Replacements in an antibody Fv against an archaeal HTH HARE-type protein

The target was an HTH HARE-type domain-containing protein from Archaea.

Target sequence: MTTMPLRGSAFERIRDVVTEHGTGEPLTAREILCLLDESDAHEEFESTHEIATVLGRRAQAGDVTVIRSSPYRYEL

Starting Fv, numbered sequentially along each chain: VH: QVQLQESGPGLVKPSQTLSLTCSFSGFSLSTPSNGVGWIRQPSGKGLEWLAHIWSDGNTYYNPSLKSRLTISKDTSKNQVSLKITSVTAADTAVYFCAHSKVYFIIYKYWGQGTLVTVSS VL: DIQMTQSTSSLSASVGDRVTITCRASQSITRALNWYQQKPGKAVKLLIYFARFLKSGVPSRFSGSGSGTDYTLTISSLQQEDFATYFCQQSYTNTATFGQGTKLEIK

Predicted starting complex, target first:
């Protein structure tokens, strides 16, 4: 039985796109969603709510810094 | 590849209703987060945003023109329509339709535009 | 309603010049600002979204910056094909508002 290659999590896909196409600054969920759309990764994410949920969970684990501006910004 | 093409009457008489159709391919309004907007440009002037419709059916209008505008979609035909009532010479312009995604109005792909002249 | 102002309607420059085009919003739009290029008789082209992200396929000589109410588009070394009108547009609200446009003429 051949194991599948480990696919990236939703968080890892967000991080990869932000690392490759972002500017290194903290980003809003809206900006992240637009970067995902431009890189053809959008099909897995349909709303800013999904982005915020994924990143909020990783922030609880210490993997993401949340800047509580209006709107929130995420530092990956 | 996303493509959009506008079609319209070319010539419309004052006081009539102008009807425009945007036919598109490469996306569907049955798929969430897609949208189509209408923008016009009078000869030698800037871009004036008119209206926008999202795949969820929400519509938005230029507030100064809202009473005269109606945007609608036909998802099965991959078409979006715009109606402008009570036209005057001020409505003479090139009319563009354009595609945006992810519920933010960023127009990534535009049609070539269609000229509509309001003249008696 | 948010008004977008491009105070310069026309400017002239030479090939190789650094050109800056400005856009001001009537209120803070938190970098929800896009830049478009229109050449005579051609469809409009997105250049920059969210003030600073370059659309795929746009030459790297184009860049955007700004925050709050004040935004700029910069062409670092002007080319002959950059003769065009440039428009800013806000995405902060559920409506869209374009600036009046800045026509860039090549000397």
């Amino acid at each position: 039985m051949t194991t599948m290659p480990l696919r990236g999590s939703a968080f890892e896909r967000i991080r990869d796109v932000v690392t490759e196409h972002g500017t290194g600054e903290p980003l809003t969920a809206r900006e992240i969603l637009c970067l995902l759309d431009e890189s053809d990764a959008h099909e897995e994410f349909e709303s800013t709510h999904e982005i915020a949920t994924v990143l909020g969970r990783r922030a609880q684990a210490g993997d993401v810094t949340v800047i509580r501006s209006s709107p929130y910004r995420y530092e990956l | 590849q996303v493509q959009l093409q506008e079609s319209g009457p070319g010539l419309v008489k004052p006081s009539q209703t102008l009807s425009l159709t945007c036919s598109f391919s490469g996306f569907s309004l049955s798929t969430p987060s897609n949208g189509v907007g209408w923008i016009r440009q009078p000869s030698g002037k800037g871009l004036e945003w008119l209206a926008h419709i999202w795949s969820d059916g929400n519509t938005y209008y230029n507030p100064s023109l809202k009473s005269r505008l109606t945007i609608s979609k036909d998802t099965s035909k991959n078409q979006v329509s715009l109606k402008i009532t009570s036209v005057t010479a001020a409505d003479t312009a090139v009319y563009f339709c354009a595609h945006s995604k992810v519920y933010f109005i960023i127009y990534k792909y535009w049609g070539q535009g269609t000229l509509v002249t309001v003249s008696s | 309603d948010i008004q977008m102002t491009q105070s310069t309607s026309s400017l002239s420059a030479s090939v190789g010049d650094r050109v800056t085009i400005t856009c001001r919003a009537s209120q803070s739009i938190t970098r929800a600002l896009n830049w478009y290029q229109q050449k005579p008789g051609k469809a409009v082209k997105l250049l920059i979204y969210f003030a600073r992200f370059l659309k795929s396929g746009v030459p790297s000589r184009f860049s955007g910056s700004g925050s709050g109410t004040d935004y700029t588009l910069t062409i670092s070394s002007l080319q002959q094909e950059d003769f065009a009108t440039y428009f800013c547009q806000q995405s902060y609200t559920n409506t869209a508002t374009f600036g009046q446009g800045t026509k860039l003429e090549i000397k």

All structures and binding effects described here were computed, not measured.

Variant 1. Light-chain F50Y added a hydroxyl to a CDR-L2 ring that lay against the target's helical residues Arg30, Glu31 and Cys34. The modelled interface deteriorated sharply, and the starting design remained the parent. No reliable pose emerged, but the ring may have fitted too closely to accommodate a polar group at its tip.

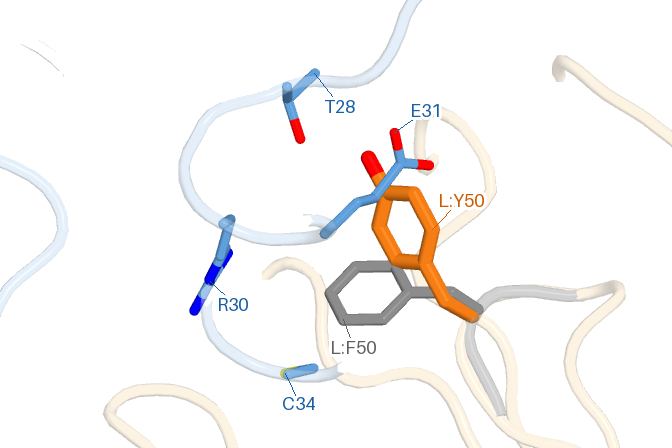
Light-chain F50Y is overlaid on the parent's pose, with the old side chain gray, the new one orange, and target Arg30, Glu31 and Cys34 blue. Each close-up shows one of several predicted models, with close polar atoms joined by dashes; the text goes by what most predictions agree on, which may be fewer bonds.

Variant 2. Heavy-chain S33K was paired with light-chain R52N. The serine, in CDR-H1, had hydrogen-bonded to target His42, while the arginine, in CDR-L2, had formed salt bridges with target Glu25 and Glu31. The predicted effect was negative. The variant could not be placed with confidence, and the cost could not be assigned to either replacement.

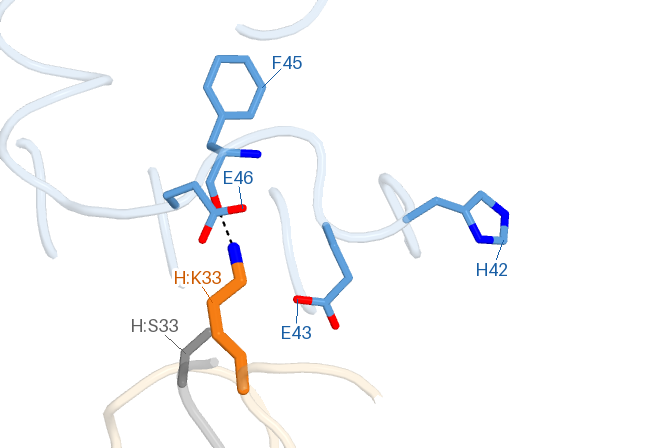
Heavy-chain S33K is shown with target His42, Glu43, Phe45 and Glu46.

Variant 3. Heavy-chain V102M and light-chain F53R changed two nonpolar residues. The CDR-H3 valine had rested on target Leu33, Asp37 and His42, and the CDR-L2 phenylalanine on target Thr23, Glu31 and Leu35. This was a much poorer predicted binder, with no dependable pose. Either the longer methionine or the charged arginine could have disrupted close packing.

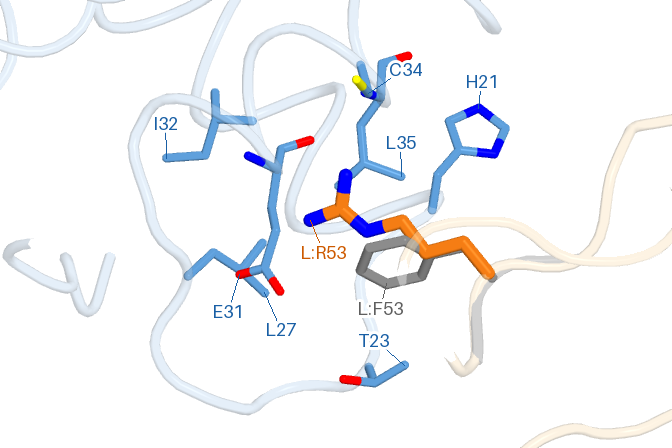
Light-chain F53R is overlaid on the parent's pose near target Thr23, Glu31 and Leu35.

Variant 4. Heavy-chain S33N/Y103D replaced the serine bonded to target His42 and a CDR-H3 tyrosine that had no consistent target contact. The pair was computed to be unfavorable. Its binding geometry was uncertain, so contacts could not explain the result or separate the two replacements.

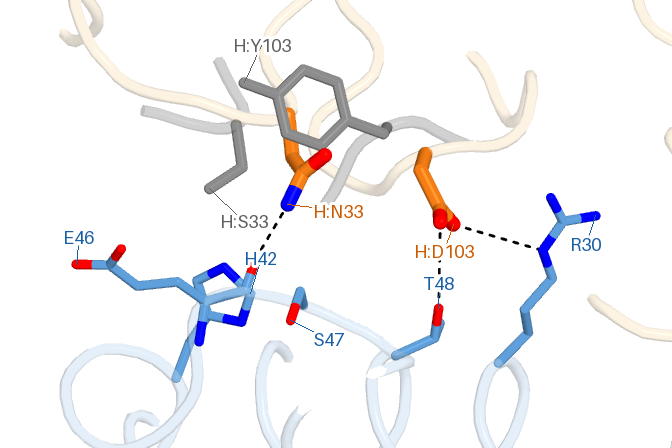
Heavy-chain S33N/Y103D is shown with target Arg30, His42 and Glu46.

Variant 5. Heavy-chain K101R exchanged one basic residue for another in CDR-H3, where the lysine had touched target Asp37 and His42 and formed a salt bridge with the aspartate. The modelled interface improved, and this variant became the parent. The arginine kept both the bridge and the packing at target Asp37, though not the histidine contact. Its broad, flat guanidinium group probably met the carboxylate with better geometry.

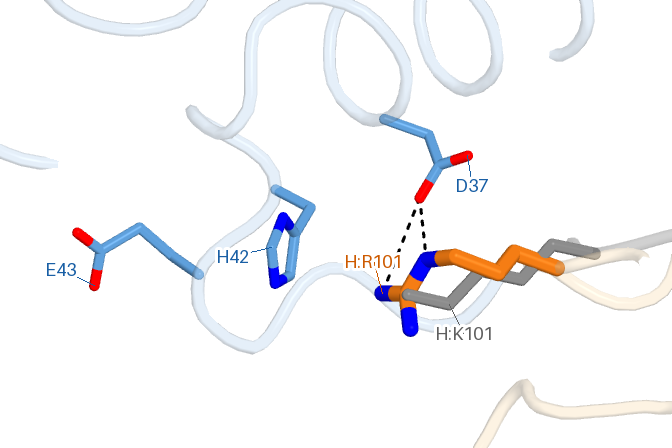
Heavy-chain K101R appears beside target Asp37, His42 and Glu43.

Variant 6. Light-chain R52N, now alone, replaced the arginine paired with target Glu25 and Glu31. The result was a poorer predicted binder. The asparagine only grazed target Thr23, and light-chain Arg31 also lost its salt bridge to target Glu25. The cost may have come from asparagine itself or from that wider disturbance, so it did not establish a need for arginine.

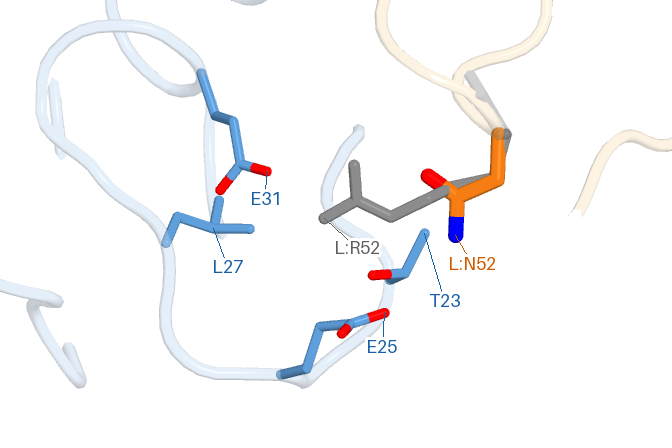
Light-chain R52N is shown with target Thr23, Glu25 and Glu31.

Variant 7. Light-chain F53E/S56A altered two CDR-L2 positions. The phenylalanine had covered target Thr23, Glu31 and Leu35, and the serine's backbone had hydrogen-bonded to target Glu38. The predicted effect was strongly negative, and no trustworthy pose was obtained. A carboxylate beside target Glu31 plausibly added repulsion while giving up nonpolar contact, although the alanine's share was unknown.

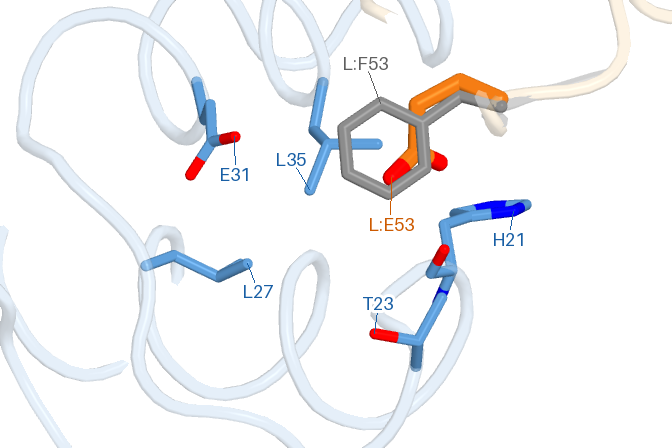
Light-chain F53E is overlaid on the parent's pose beside target Thr23, Glu31 and Leu35.

Variant 8. Heavy-chain F104Q put an amide in place of a CDR-H3 ring that had leaned on target Arg30 and Cys34. The replacement was computed to be favorable and joined K101R in the parent. The glutamine still lay against both residues and added a hydrogen bond to target Arg30. A flexible side chain able to accept a bond from arginine apparently suited this spot better than a purely nonpolar one.

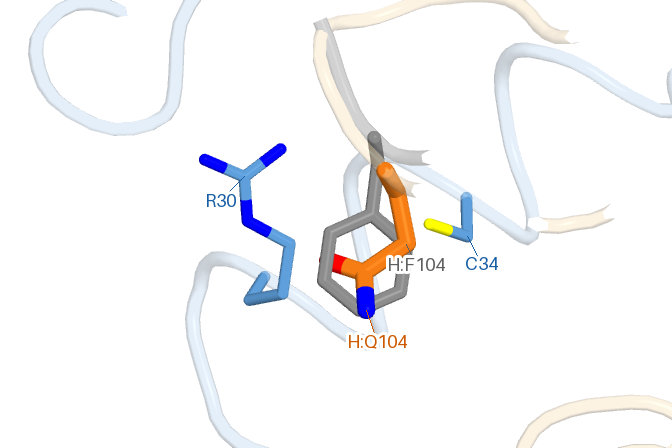
Heavy-chain F104Q is shown with target Arg30 and Cys34.

Variant 9. Heavy-chain Q104L exchanged that glutamine, which bonded to target Arg30 and touched Cys34, for a nonpolar residue of similar size. The modelled interface deteriorated greatly. The leucine touched only target Arg30, without a hydrogen bond. Light-chain Ser56 lost its bond to target Glu38, while heavy-chain Ser33 gained one to target Glu46. This supported the inference that the glutamine's value lay in its polar end more than its size.

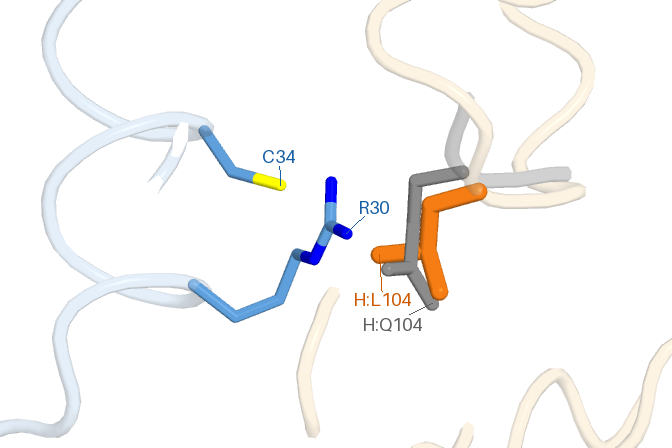
Heavy-chain Q104L appears beside target Arg30 and Cys34.

Variant 10. Light-chain F53W enlarged the ring that sat on target Thr23, Glu31 and Leu35. The predicted effect was negative. The tryptophan kept the latter two contacts but traded target Thr23 for Leu27. Target Arg30 gained a backbone hydrogen bond from light-chain Ser91, but lost one from heavy-chain Val102 along with its packing against heavy-chain Gln104. The extra bulk seemed to shift how CDR-H3 was seated.

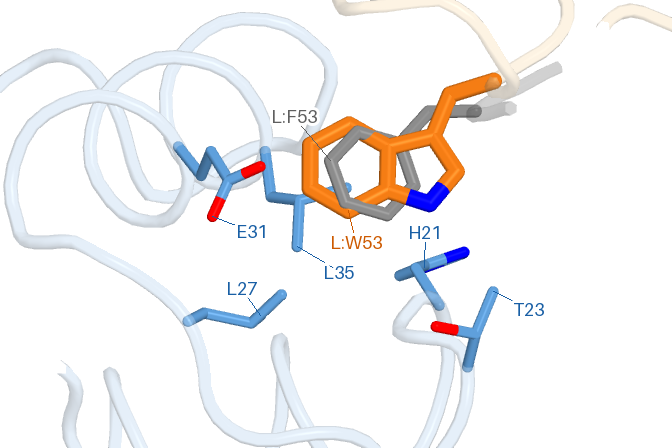
Light-chain F53W is shown among target Thr23, Leu27, Glu31 and Leu35.

Variant 11. Heavy-chain V102T swapped a methyl for a hydroxyl. The valine had contacted target Leu33 and Asp37, with its backbone bonded to target Arg30. This variant was a poorer predicted binder. The threonine retained the packing but not the backbone bond, and heavy-chain Gln104 came away from target Cys34. Since the shape hardly changed, a polar group near the target's leucine was the likely problem.

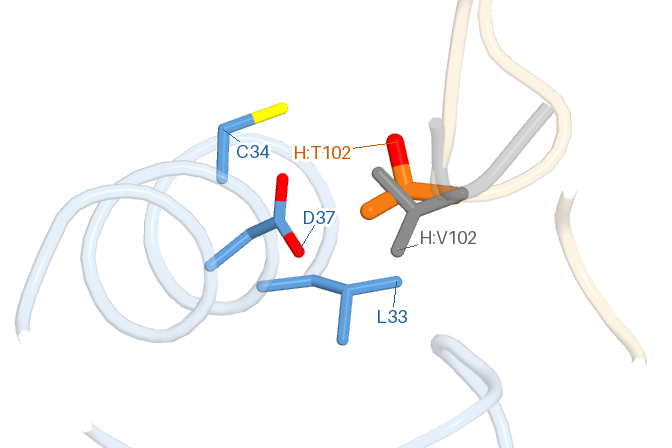
Heavy-chain V102T is shown with target Leu33, Cys34 and Asp37.

Variant 12. Light-chain R52A truncated the arginine that bridged to target Glu25 and Glu31. Predicted binding was essentially unchanged, and the parent was kept. The alanine scarcely reached target Thr23, and light-chain Ser56 lost its bond to target Glu38. However, light-chain Arg31 gained a salt bridge to target Glu31, and light-chain Phe53 reached target Leu27. These neighbors may have compensated, making the original bridges dispensable.

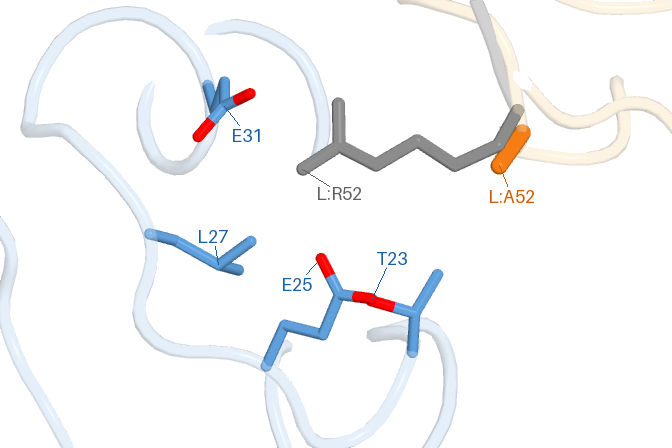
Light-chain R52A appears with target Thr23, Glu25, Leu27 and Glu31.

Variant 13. Heavy-chain S33Y/Q104P replaced a serine that by now only brushed target Glu46, and the glutamine engaging target Arg30 and Cys34. The combination was computed to be highly unfavorable and gave no reliable pose. Proline lacks the side-chain amide and restricts the backbone, which could have distorted CDR-H3, but the bulky tyrosine may also have contributed.

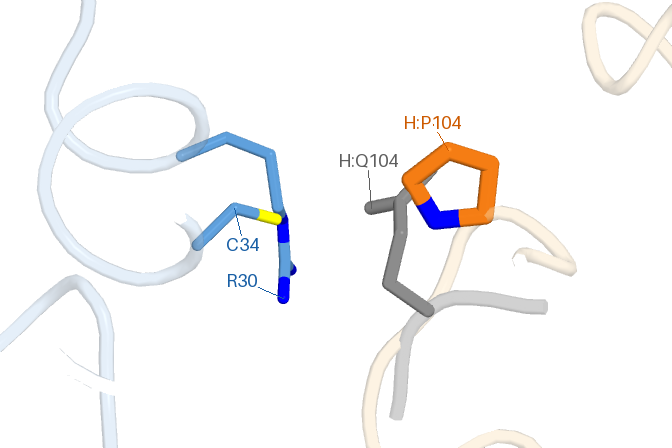
Heavy-chain Q104P is shown with target Arg30 and Cys34.

Variant 14. Heavy-chain P32H changed a CDR-H1 proline that rested against target Glu46. The predicted effect was neutral, so the proline stayed. Both the histidine and heavy-chain Ser33 formed hydrogen bonds to that glutamate. Bonds to this loop residue may have done little more than replace its bonds to water.

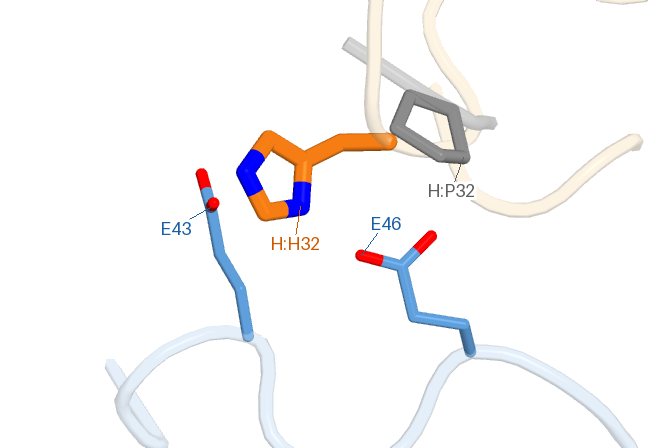
Heavy-chain P32H appears beside target Glu43 and Glu46.

Variant 15. Heavy-chain Y103W was combined with light-chain R52N. The tyrosine had made marginal contact with target Arg30, and the arginine had paired with target Glu25 and Glu31. The modelled interface deteriorated severely. The tryptophan only skimmed target Arg30 and Glu46, as the asparagine did target Thr23 and Glu25. Light-chain Arg31 gained a bridge to target Glu31, and light-chain Phe53 a contact with target Leu27. These contacts did not explain so large a loss, though the milder cost of R52N in an earlier parent suggested that the tryptophan added to it.

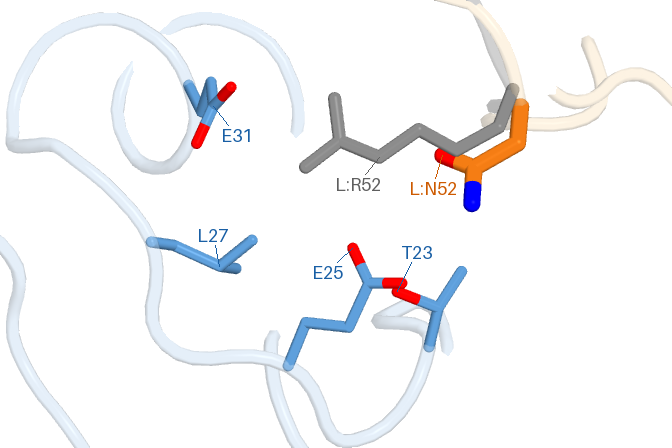
Light-chain R52N is shown near target Thr23, Glu25 and Glu31.

Variant 16. Heavy-chain S33N came with light-chain T30D. The serine had lightly touched target Glu46, and the threonine, in CDR-L1, had no persistent target contact. This was a better predicted binder, and both replacements passed into the parent. The asparagine lay against target Glu46 and hydrogen-bonded to its backbone, while the aspartate formed a salt bridge with Arg73 on a target strand. Either interaction could have supplied the gain.

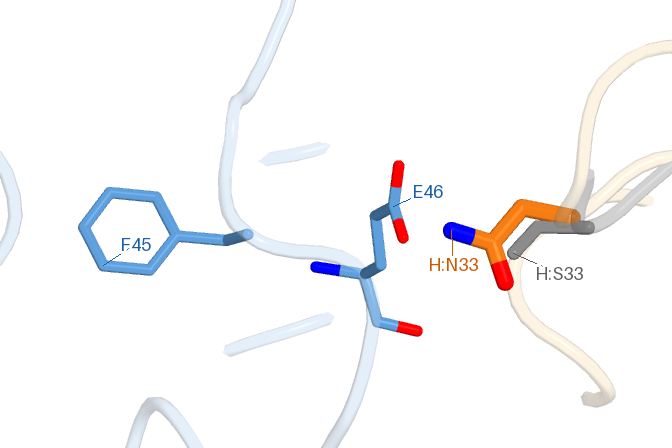
Heavy-chain S33N is shown with target Phe45 and Glu46.

Variant 17. Heavy-chain Y103D, this time alone, put an acid in place of the tyrosine that grazed target Arg30. The predicted effect was strongly negative. The aspartate formed a salt bridge with that arginine, but heavy-chain Val102 and Gln104 both lost their hydrogen bonds to it, and the glutamine also left target Cys34. The new charge pair probably drew target Arg30 out of a more valuable arrangement.

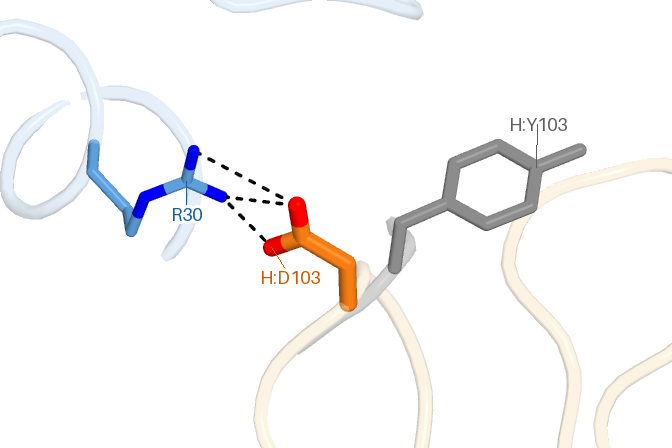
Heavy-chain Y103D appears beside target Arg30.

Variant 18. Heavy-chain N33G removed the side chain that touched target Glu46 and bonded to its backbone. The modelled interface was about as good as the parent's, and the asparagine was retained. The glycine made no lasting target contact, and heavy-chain Ile106 lost its contact with target Cys34. That the asparagine could be spared pointed to light-chain T30D as the likelier source of the gain in variant 16, although T30D was never tested alone.

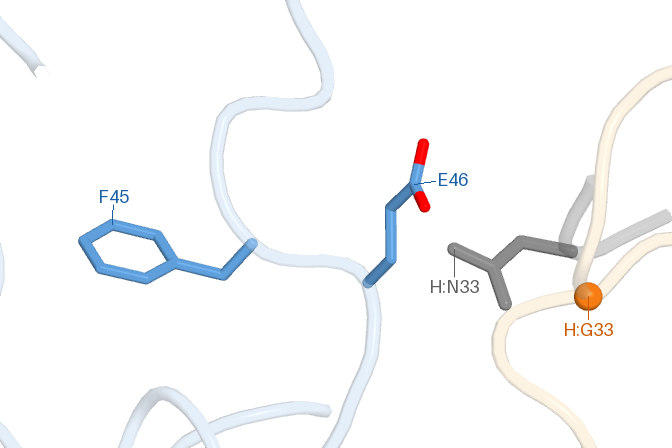
Heavy-chain N33G is shown with target Phe45 and Glu46.

The best design overall was variant 16, which carried heavy-chain S33N/K101R/F104Q and light-chain T30D. It was a far better predicted binder than the starting Fv, and its interface was modelled with confidence.

Final sequence: VH: QVQLQESGPGLVKPSQTLSLTCSFSGFSLSTPNNGVGWIRQPSGKGLEWLAHIWSDGNTYYNPSLKSRLTISKDTSKNQVSLKITSVTAADTAVYFCAHSRVYQIIYKYWGQGTLVTVSS VL: DIQMTQSTSSLSASVGDRVTITCRASQSIDRALNWYQQKPGKAVKLLIYFARFLKSGVPSRFSGSGSGTDYTLTISSLQQEDFATYFCQQSYTNTATFGQGTKLEIK

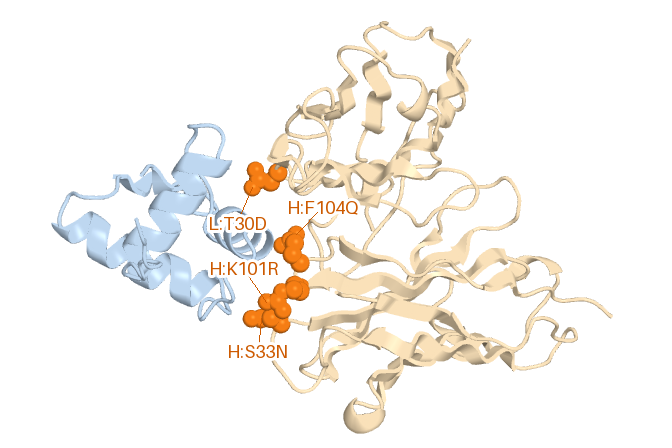
The whole final complex is shown with the target pale blue, the binder pale orange, and the side chains that differ from the start as orange spheres.

The predictions favored a binder that held the target's helical stretch from Arg30 to Glu38 with CDR-H3 and CDR-L2. On the heavy chain, that meant arginine at 101 for target Asp37, a compact nonpolar valine at 102 against target Leu33, and glutamine at 104 to bond to target Arg30 while covering Cys34. On the light chain, phenylalanine was preferred at both 50 and 53, together spanning target Glu31, Cys34 and Leu35. Heavy-chain Lys108 and light-chain Tyr49 and Lys55 also met target Glu38, but were never varied.

Away from that core, the predictions appeared to favor an acid at light-chain 30 opposite target Arg73. Other positions allowed some choice: proline or histidine at heavy-chain 32, asparagine or glycine at heavy-chain 33, and arginine or alanine, though not asparagine, at light-chain 52.

The models argued against enlarging either light-chain phenylalanine, adding a hydroxyl at heavy-chain 102, or using a nonpolar residue at heavy-chain 104. Either charge at light-chain 53 also looked unfavorable, though each was tried only alongside another replacement. Heavy-chain Tyr103 was best left in place despite its slight contact, since the predictions favored keeping the CDR-H3 hydrogen bonds to target Arg30 over gaining a salt bridge at their expense.